The target is tropinone reductase I from Pentapetalae, a plant enzyme of tropane alkaloid metabolism; the sequence may represent only one domain.

Target sequence: MAEAKINLGDRWSLKGLTALVTGGSRGIGHAIVEELARSGAVVHTCSRSQRDLHERLLEWESKGLKVTGSVCDLISRDEREKLMETVSSAFDGKLNILVSLAPY

The binder is a nanobody, starting from this sequence: QVQLQESGGGLVQAGGSLRLSCAASGSISRILRMGWYRQAPGKQRELVAAINSGGRTNYANSVKGRFTISRDNAANTVYLQMNSLKPEDTAVYYCNVDIITPTGIINNYWGQGTQVTVSS

Folding the sequences together gives this model.
């Protein structure tokens, strides 16, 4: 799978693009998910907390934003590998934007 | 809550055919990927075939040309047509699916497995 990164400081339409934001249920990750989705991207995110993820997904749906999510502990190699399989499945193998936030 | 129902396994002579089915039911918005894995005694579980929502397929080298995966999106069902079966195809076959729930969470589910035994 080809991987692409786009500088988040640029403001332009992302319609038709796909994005993964790791750790998108809180803080900076949450803000990035919203900005990408408002710009037209289809976004996948992850969180260790199923409850937090569920609450964020309901919030984003209420705002009309196209976001999906999966539970993933980013410290686990097996779970990171499964996350990438999930993303490939969700985006038919095409990931345009990757925002990888450090867990610390 | 998603349930997978596997069927179609059994005993068959070498050179014969079997068709496996796996139907998904429950809280499902969309099924992204459906596939079959197998595990023979003493061996690791391996991918046999997978099919994505757009119909693109992926096969293990050992089954190419003999096995065909297909899906019926209206029935949430995946099939594995297994032709020219060999004794080395003997294994428990597991259905595996990636599903989007109505809340937008993507989860992966495994079936309970169905035994395929190919005798010489």
């Amino acid at each position: 799978m080809a991987e692409a990164k786009i500088n988040l400081g640029d403001r332009w339409s992302l319609k038709g693009l796909t994005a993964l934001v790791t750790g998108g249920s809180r803080g900076i990750g949450h803000a990035i998910v919203e900005e990408l989705a408002r710009s037209g991207a289809v976004v996948h995110t992850c969180s260790r907390s199923q409850r937090d993820l569920h609450e964020r997904l309901l919030e984003w749906e209420s705002k009309g934003l196209k976001v999906t999510g999966s539970v993933c502990d980013l410290i686990s190699r097996d779970e990171r590998e499964k996350l990438m399989e999930t993303v490939s499945s969700a985006f038919d193998g095409k990931l345009n934007i990757l925002v990888s936030l450090a867990p610390y | 809550q998603v349930q997978l129902q596997e069927s179609g396994g059994g005993l068959v002579q070498a050179g014969g055919s079997l068709r496996l089915s796996c139907a998904a039911s429950g809280s499902i918005s969309r099924i992204l990927r459906m596939g079959w894995y197998r595990q023979a005694p003493g061996k690791q579980r391996e991918l046999v075939a997978a099919i994505n929502s757009g119909g693109r397929t992926n096969y293990a080298n050992s089954v190419k040309g003999r096995f065909t995966i297909s899906r019926d999106n209206a029935a949430n069902t995946v099939y594995l047509q297994m032709n020219s079966l060999k004794p080395e195809d003997t294994a428990v076959y597991y259905c595996n699916v990636d599903i989007i729930t109505p809340t937008g969470i993507i989860n992966n589910y495994w079936g309970q497995g169905t035994q395929v035994t190919v005798s010489s």

Residues are numbered sequentially along each chain, not by an antibody scheme. The target site comprises a strand carrying Thr68 and Gly69, a helix carrying His54 and Leu57, and a second helix running through Lys82 and Ser89 toward loop residue Asp92. All structures and binding effects here are computed predictions, not measurements. Every replacement is in the binder.

## Design 1

The variant with Arg56Lys, Ile105Asp, Ile106Leu and Asn108Gln is predicted to bind less avidly than the running best, the starting design. No reliable pose emerges. Originally, CDR2's Arg56 forms a salt bridge with target Asp92, while in CDR3, Ile105 rests on target His54 and Leu57, Ile106 on His44, Thr68 and Thr86, and Asn108 on Lys82. A carboxylate beside Leu57 is plausibly costly, although no replacement is isolated.

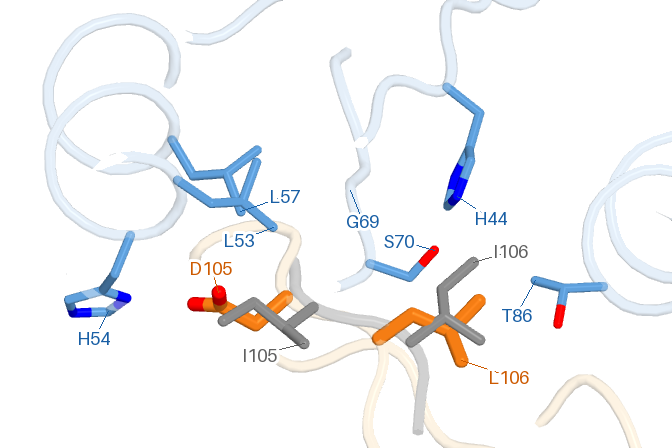
Ile106Leu and Ile105Asp near target His44, His54, Leu57 and Thr86, with old side chains gray, new ones orange and target residues blue. Throughout, dashed lines are the polar contacts of just the one model drawn; the text counts only contacts that most of the models share.

## Design 2

Once Thr103Ser and Ile105Thr are introduced, the nanobody is predicted to become a much weaker binder. Both original residues lie against target His54, and the variant cannot be placed confidently. Smaller, more polar side chains may cover this helix poorly.

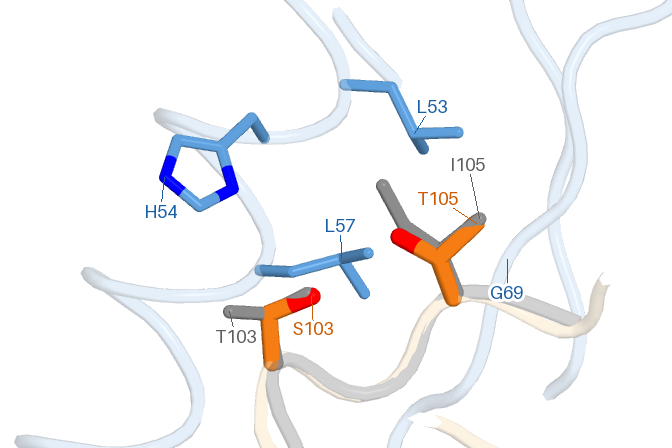
Ile105Thr and Thr103Ser beside target Leu53, His54 and Leu57.

## Design 3

The expected effect of Arg33Pro with Asn108Val is to reduce binding sharply. CDR1's Arg33 and CDR3's Asn108 originally touch target Ser89 and Lys82, respectively. Proline may distort the backbone, and valine lacks a polar group, but without a dependable pose the cause is unresolved.

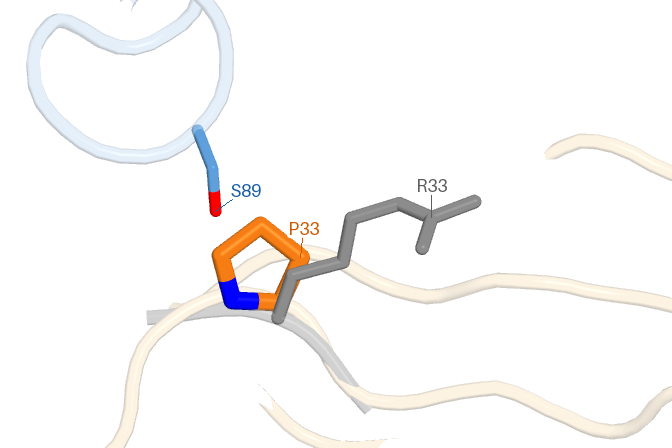
Arg33Pro near target Ser89, with the variant laid onto the earlier pose.

## Design 4

Thr103Trp and Ile106His are predicted to make the binder far looser than the running best, and its placement becomes uncertain. Tryptophan may crowd target His54. Histidine puts a polar ring at binder position 106, where isoleucine packs beside a backbone hydrogen bond to target Gly69.

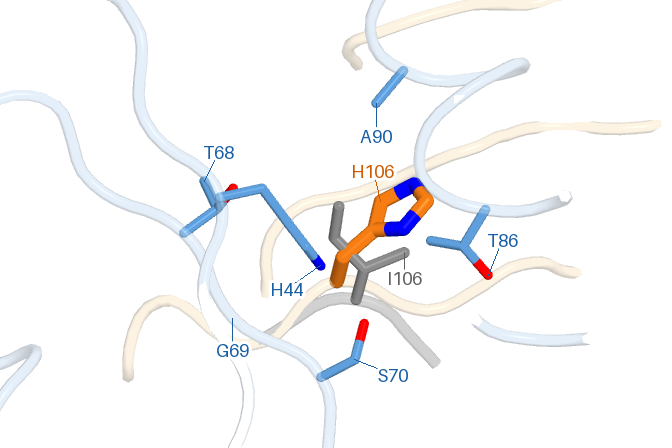
Ile106His among target His44, Thr68, Gly69 and Thr86.

## Design 5

The variant with Gly104Arg and Ile105Leu is predicted to engage the target more strongly than the running best. Glycine offers only a backbone hydrogen bond to target Gly69. Arginine keeps it, lies along target Leu57 and Thr68, and forms a salt bridge with Glu61. Binder Leu105 trades target His54 for Leu53 while retaining Leu57, a more hydrophobic setting. Either replacement may help, and both are carried forward.

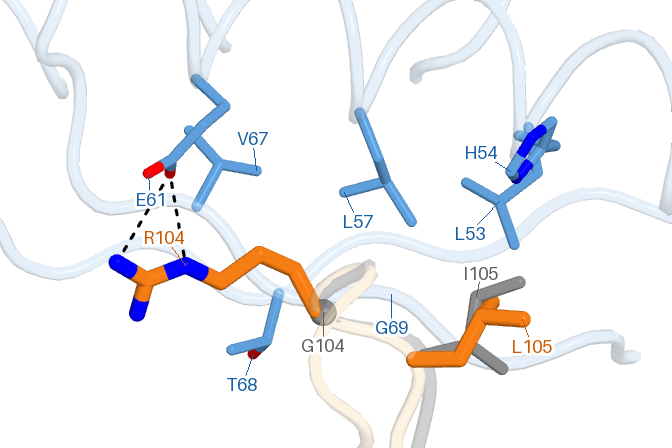
Gly104Arg and Ile105Leu with target Leu53, Leu57, Glu61 and Thr68.

## Design 6

The variant with Arg104Lys and Ile106Leu is expected to bind less avidly than the running best. Lysine retains the charge but loses target Glu61 and Thr68. Leucine also leaves Thr68, touching target Ala90 instead. Both backbone bonds to Gly69 survive, suggesting that the cost lies in side-chain fit.

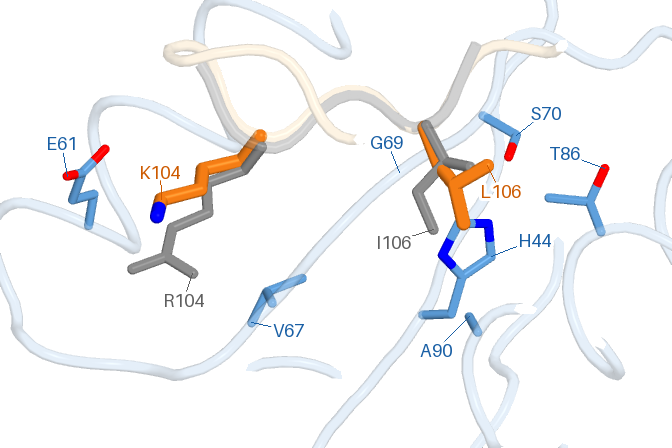
Ile106Leu and Arg104Lys near target His44, Glu61, Thr86 and Ala90.

## Design 7

With Leu32Phe, Arg56His, Ile100Tyr and Ile106Leu introduced, the binder is expected to become much weaker. No credible pose remains. Rings replace Leu32, which sits on target Ser89 and Ala90, and Ile100, which grazes Thr68. Mostly neutral histidine is also a poor salt-bridge partner for target Asp92. The separate effects are unknown.

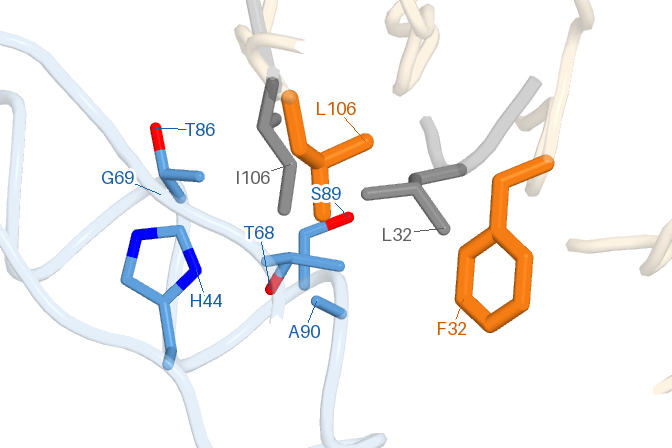
Ile106Leu and Leu32Phe near target His44, Thr86, Ser89 and Ala90.

## Design 8

Leu32Phe with Arg104Phe is predicted to reduce binding greatly, leaving the pose undetermined. Phenylalanine cannot pair with target Glu61, and rigid rings may fit poorly where flexible chains meet target Thr68 and Ala90.

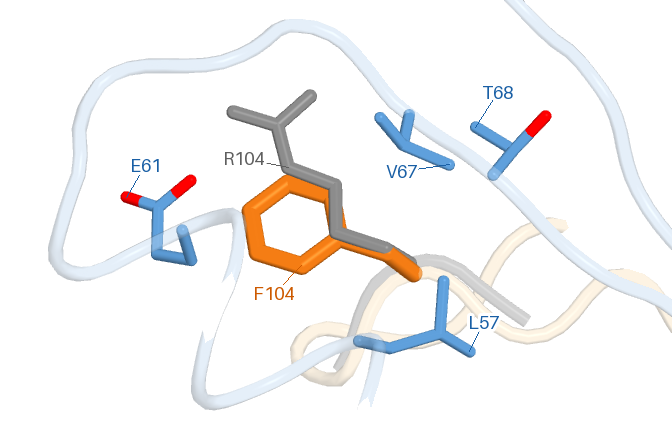
Arg104Phe beside target Leu57, Glu61 and Thr68.

## Design 9

Asp98Asn and Thr103Glu are expected to make the binder looser than the running best. In CDR3, Asp98 hydrogen-bonds to target Ser89, whereas neutral asparagine only brushes Ser89 and Thr86. Glutamate still touches target His54, as threonine does. The lost hydrogen bond may contribute.

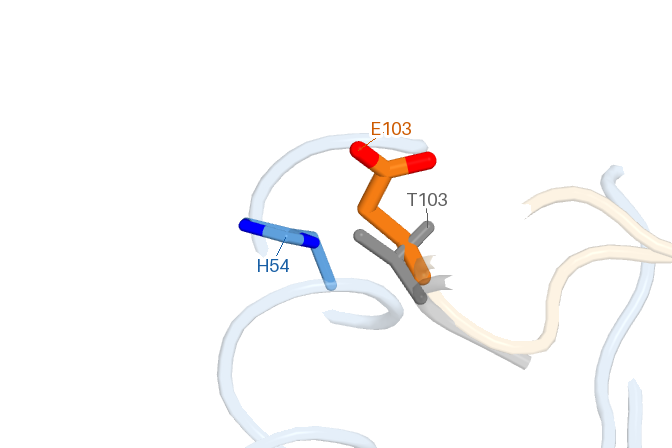
Thr103Glu against target His54.

## Design 10

The variant with Thr103Ser and Arg104Gln is expected to engage the target about as strongly as the running best, which stays unchanged. Serine loosens the contact with target His54. Glutamine gives up target Glu61 and Leu57 but keeps Thr68 and the backbone bond to Gly69. The salt bridge therefore appears dispensable here.

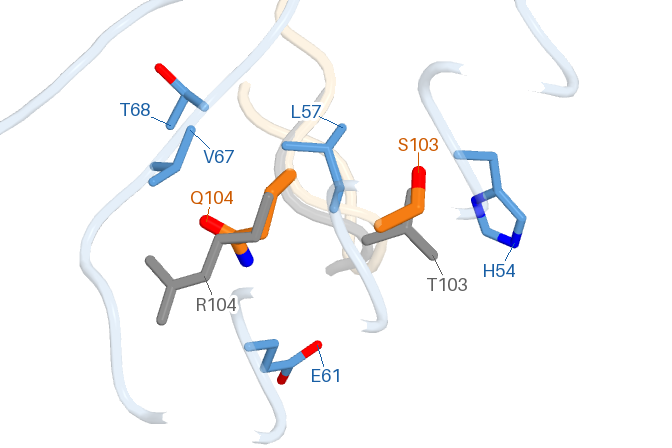
Arg104Gln and Thr103Ser near target His54, Leu57, Glu61 and Thr68.

## Design 11

The variant with Arg56Lys, Thr103Lys, Arg104Gly and Ile106Pro is predicted to bind far less avidly than the running best. It has no trustworthy pose. Glycine removes the side-chain contacts gained at binder position 104, and proline, lacking an amide hydrogen, may disrupt backbone pairing with target Gly69. The lysines' effects near target Asp92 and His54 are unresolved.

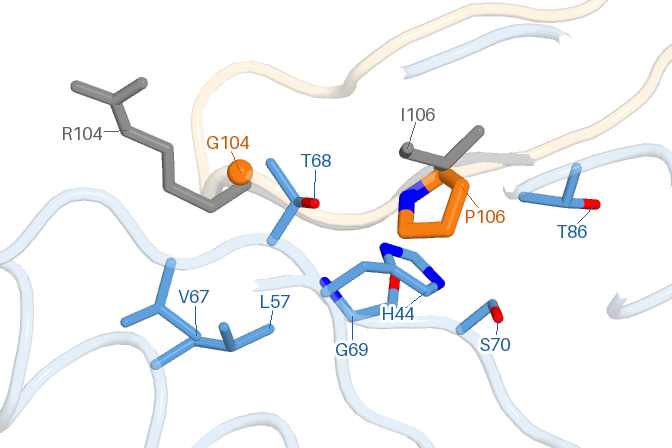
Ile106Pro and Arg104Gly near target Leu57, Thr68 and Gly69, with the variant laid onto the earlier pose.

## Design 12

Once Asp98Ile and Arg104Tyr are introduced, the binder is predicted to become much weaker, with no convincing placement. Isoleucine cannot reproduce aspartate's hydrogen bond to target Ser89. Tyrosine, like phenylalanine, may be awkward between target Leu57 and Thr68, though neither ring is tested alone.

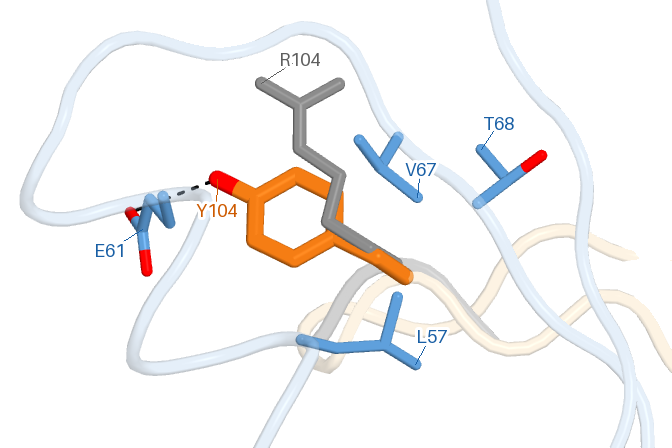
Arg104Tyr beside target Leu57, Glu61 and Thr68.

## Design 13

The computed effect of Leu32Tyr with Ile106Pro is a large reduction in binding. The pose is again uncertain, and two earlier suspects recur: a ring beside target Ser89 and Ala90, and proline opposite target Gly69.

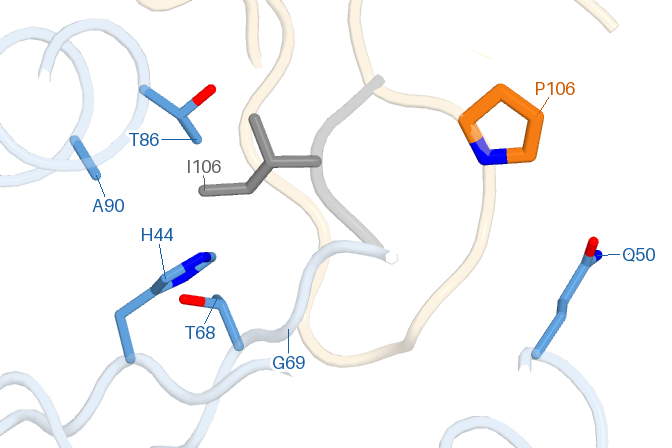
Ile106Pro near target His44, Gly69 and Thr86, with the variant laid onto the earlier pose.

## Design 14

Arg33Ser, Gly54Ser, Arg56Asn and Ile100Met are predicted to make the binder far tighter than the running best. Whereas Arg33 leans on target Ser89, serine hydrogen-bonds to Glu85. In CDR2, Ser54 newly brushes target Asp92, and Asn56 replaces the salt bridge there with a hydrogen bond. Methionine, like isoleucine, only skims target Thr68.

Binder Leu47 and Ala50 now reach target Glu85, and binder Asn52 bonds to the backbone of target Ser89. Meanwhile, binder Asp98, Thr103 and Ile106 lose contacts with target Ser89, His54 and Thr68, respectively. Removing Arg33's bulk may let the nanobody settle against the second helix, but the gain belongs to the set. All four replacements are carried forward.

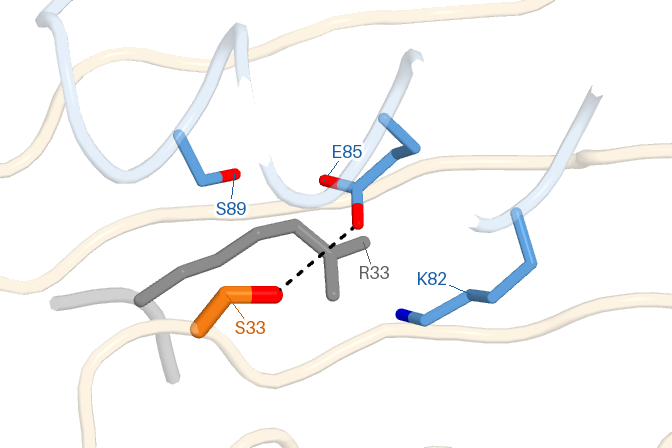
Arg33Ser near target Lys82, Glu85 and Ser89.

## Design 15

The variant with Leu105Pro and Ile106Leu is predicted to engage the target far less strongly than the running best, and yields no reliable pose. Leu105 covers target Gln50, Leu53 and Leu57. Proline has less reach and may bend the backbone where the neighboring residues pair with target Gly69. Leucine's share of the loss is unclear.

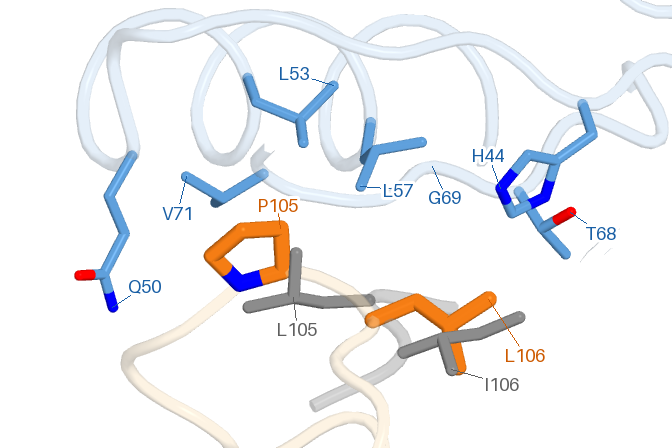
Ile106Leu and Leu105Pro near target Gln50, Leu53, Leu57 and Gly69.

## Design 16

The variant with Leu32Ile and Asn56Arg is predicted to bind more avidly than the running best. Leu32 has no stable contact by this stage, whereas isoleucine packs against target Ser89 and Ala90. Arginine exchanges asparagine's bond to target Asp92 for one to Ser88 and lies across Asp92 and Gly93, suggesting that reach is useful. Binder framework residues Tyr37 and Arg45 gain contacts with target Lys82 and Asp78, respectively. Both replacements are kept.

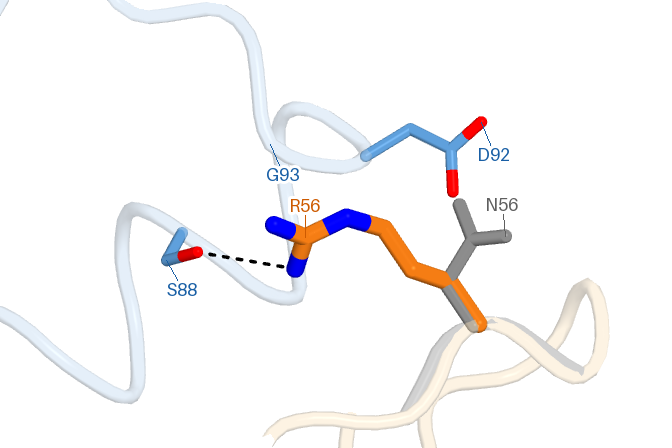
Asn56Arg with target Ser88, Asp92 and Gly93.

## What the target favors

Design 16 is the best overall, with a confidently modelled interface and predicted binding far stronger than at the start.

Final sequence: QVQLQESGGGLVQAGGSLRLSCAASGSISRIISMGWYRQAPGKQRELVAAINSSGRTNYANSVKGRFTISRDNAANTVYLQMNSLKPEDTAVYYCNVDIMTPTRLINNYWGQGTQVTVSS

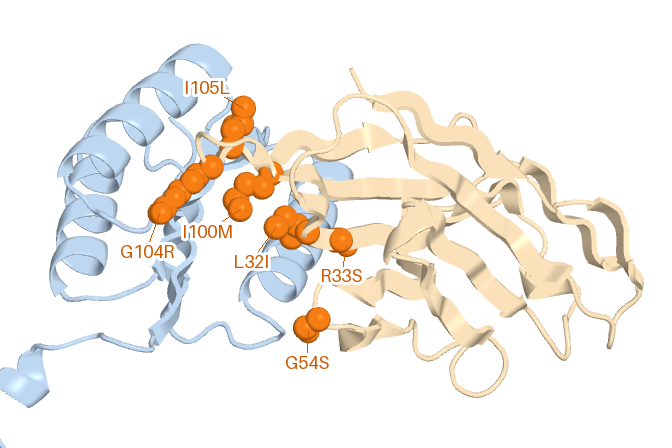
The final complex, with the target pale blue, the binder pale orange and side chains that differ from the start as orange spheres.

The predictions favor a CDR3 whose backbone pairs with target Gly69 through positions 104 and 106. They prefer a long, flexible, polar side chain at 104, such as arginine or glutamine, leucine at 105 against target Leu53 and Leu57, and isoleucine at 106 against target His44 and Thr86.

Along the second helix, they favor an aliphatic residue at binder position 32, a small hydrogen-bonding residue at 33 facing target Glu85, and aspartate at 98 near target Lys82. Polar CDR2 side chains at 52, 54 and 56 suit target Ser88, Ser89 and Asp92.

Although these replacements are tested only in combination, the predictions argue against aromatic rings at binder positions 32 and 104, polar residues at 105, departures from isoleucine at 106, and proline at 33, 105 or 106.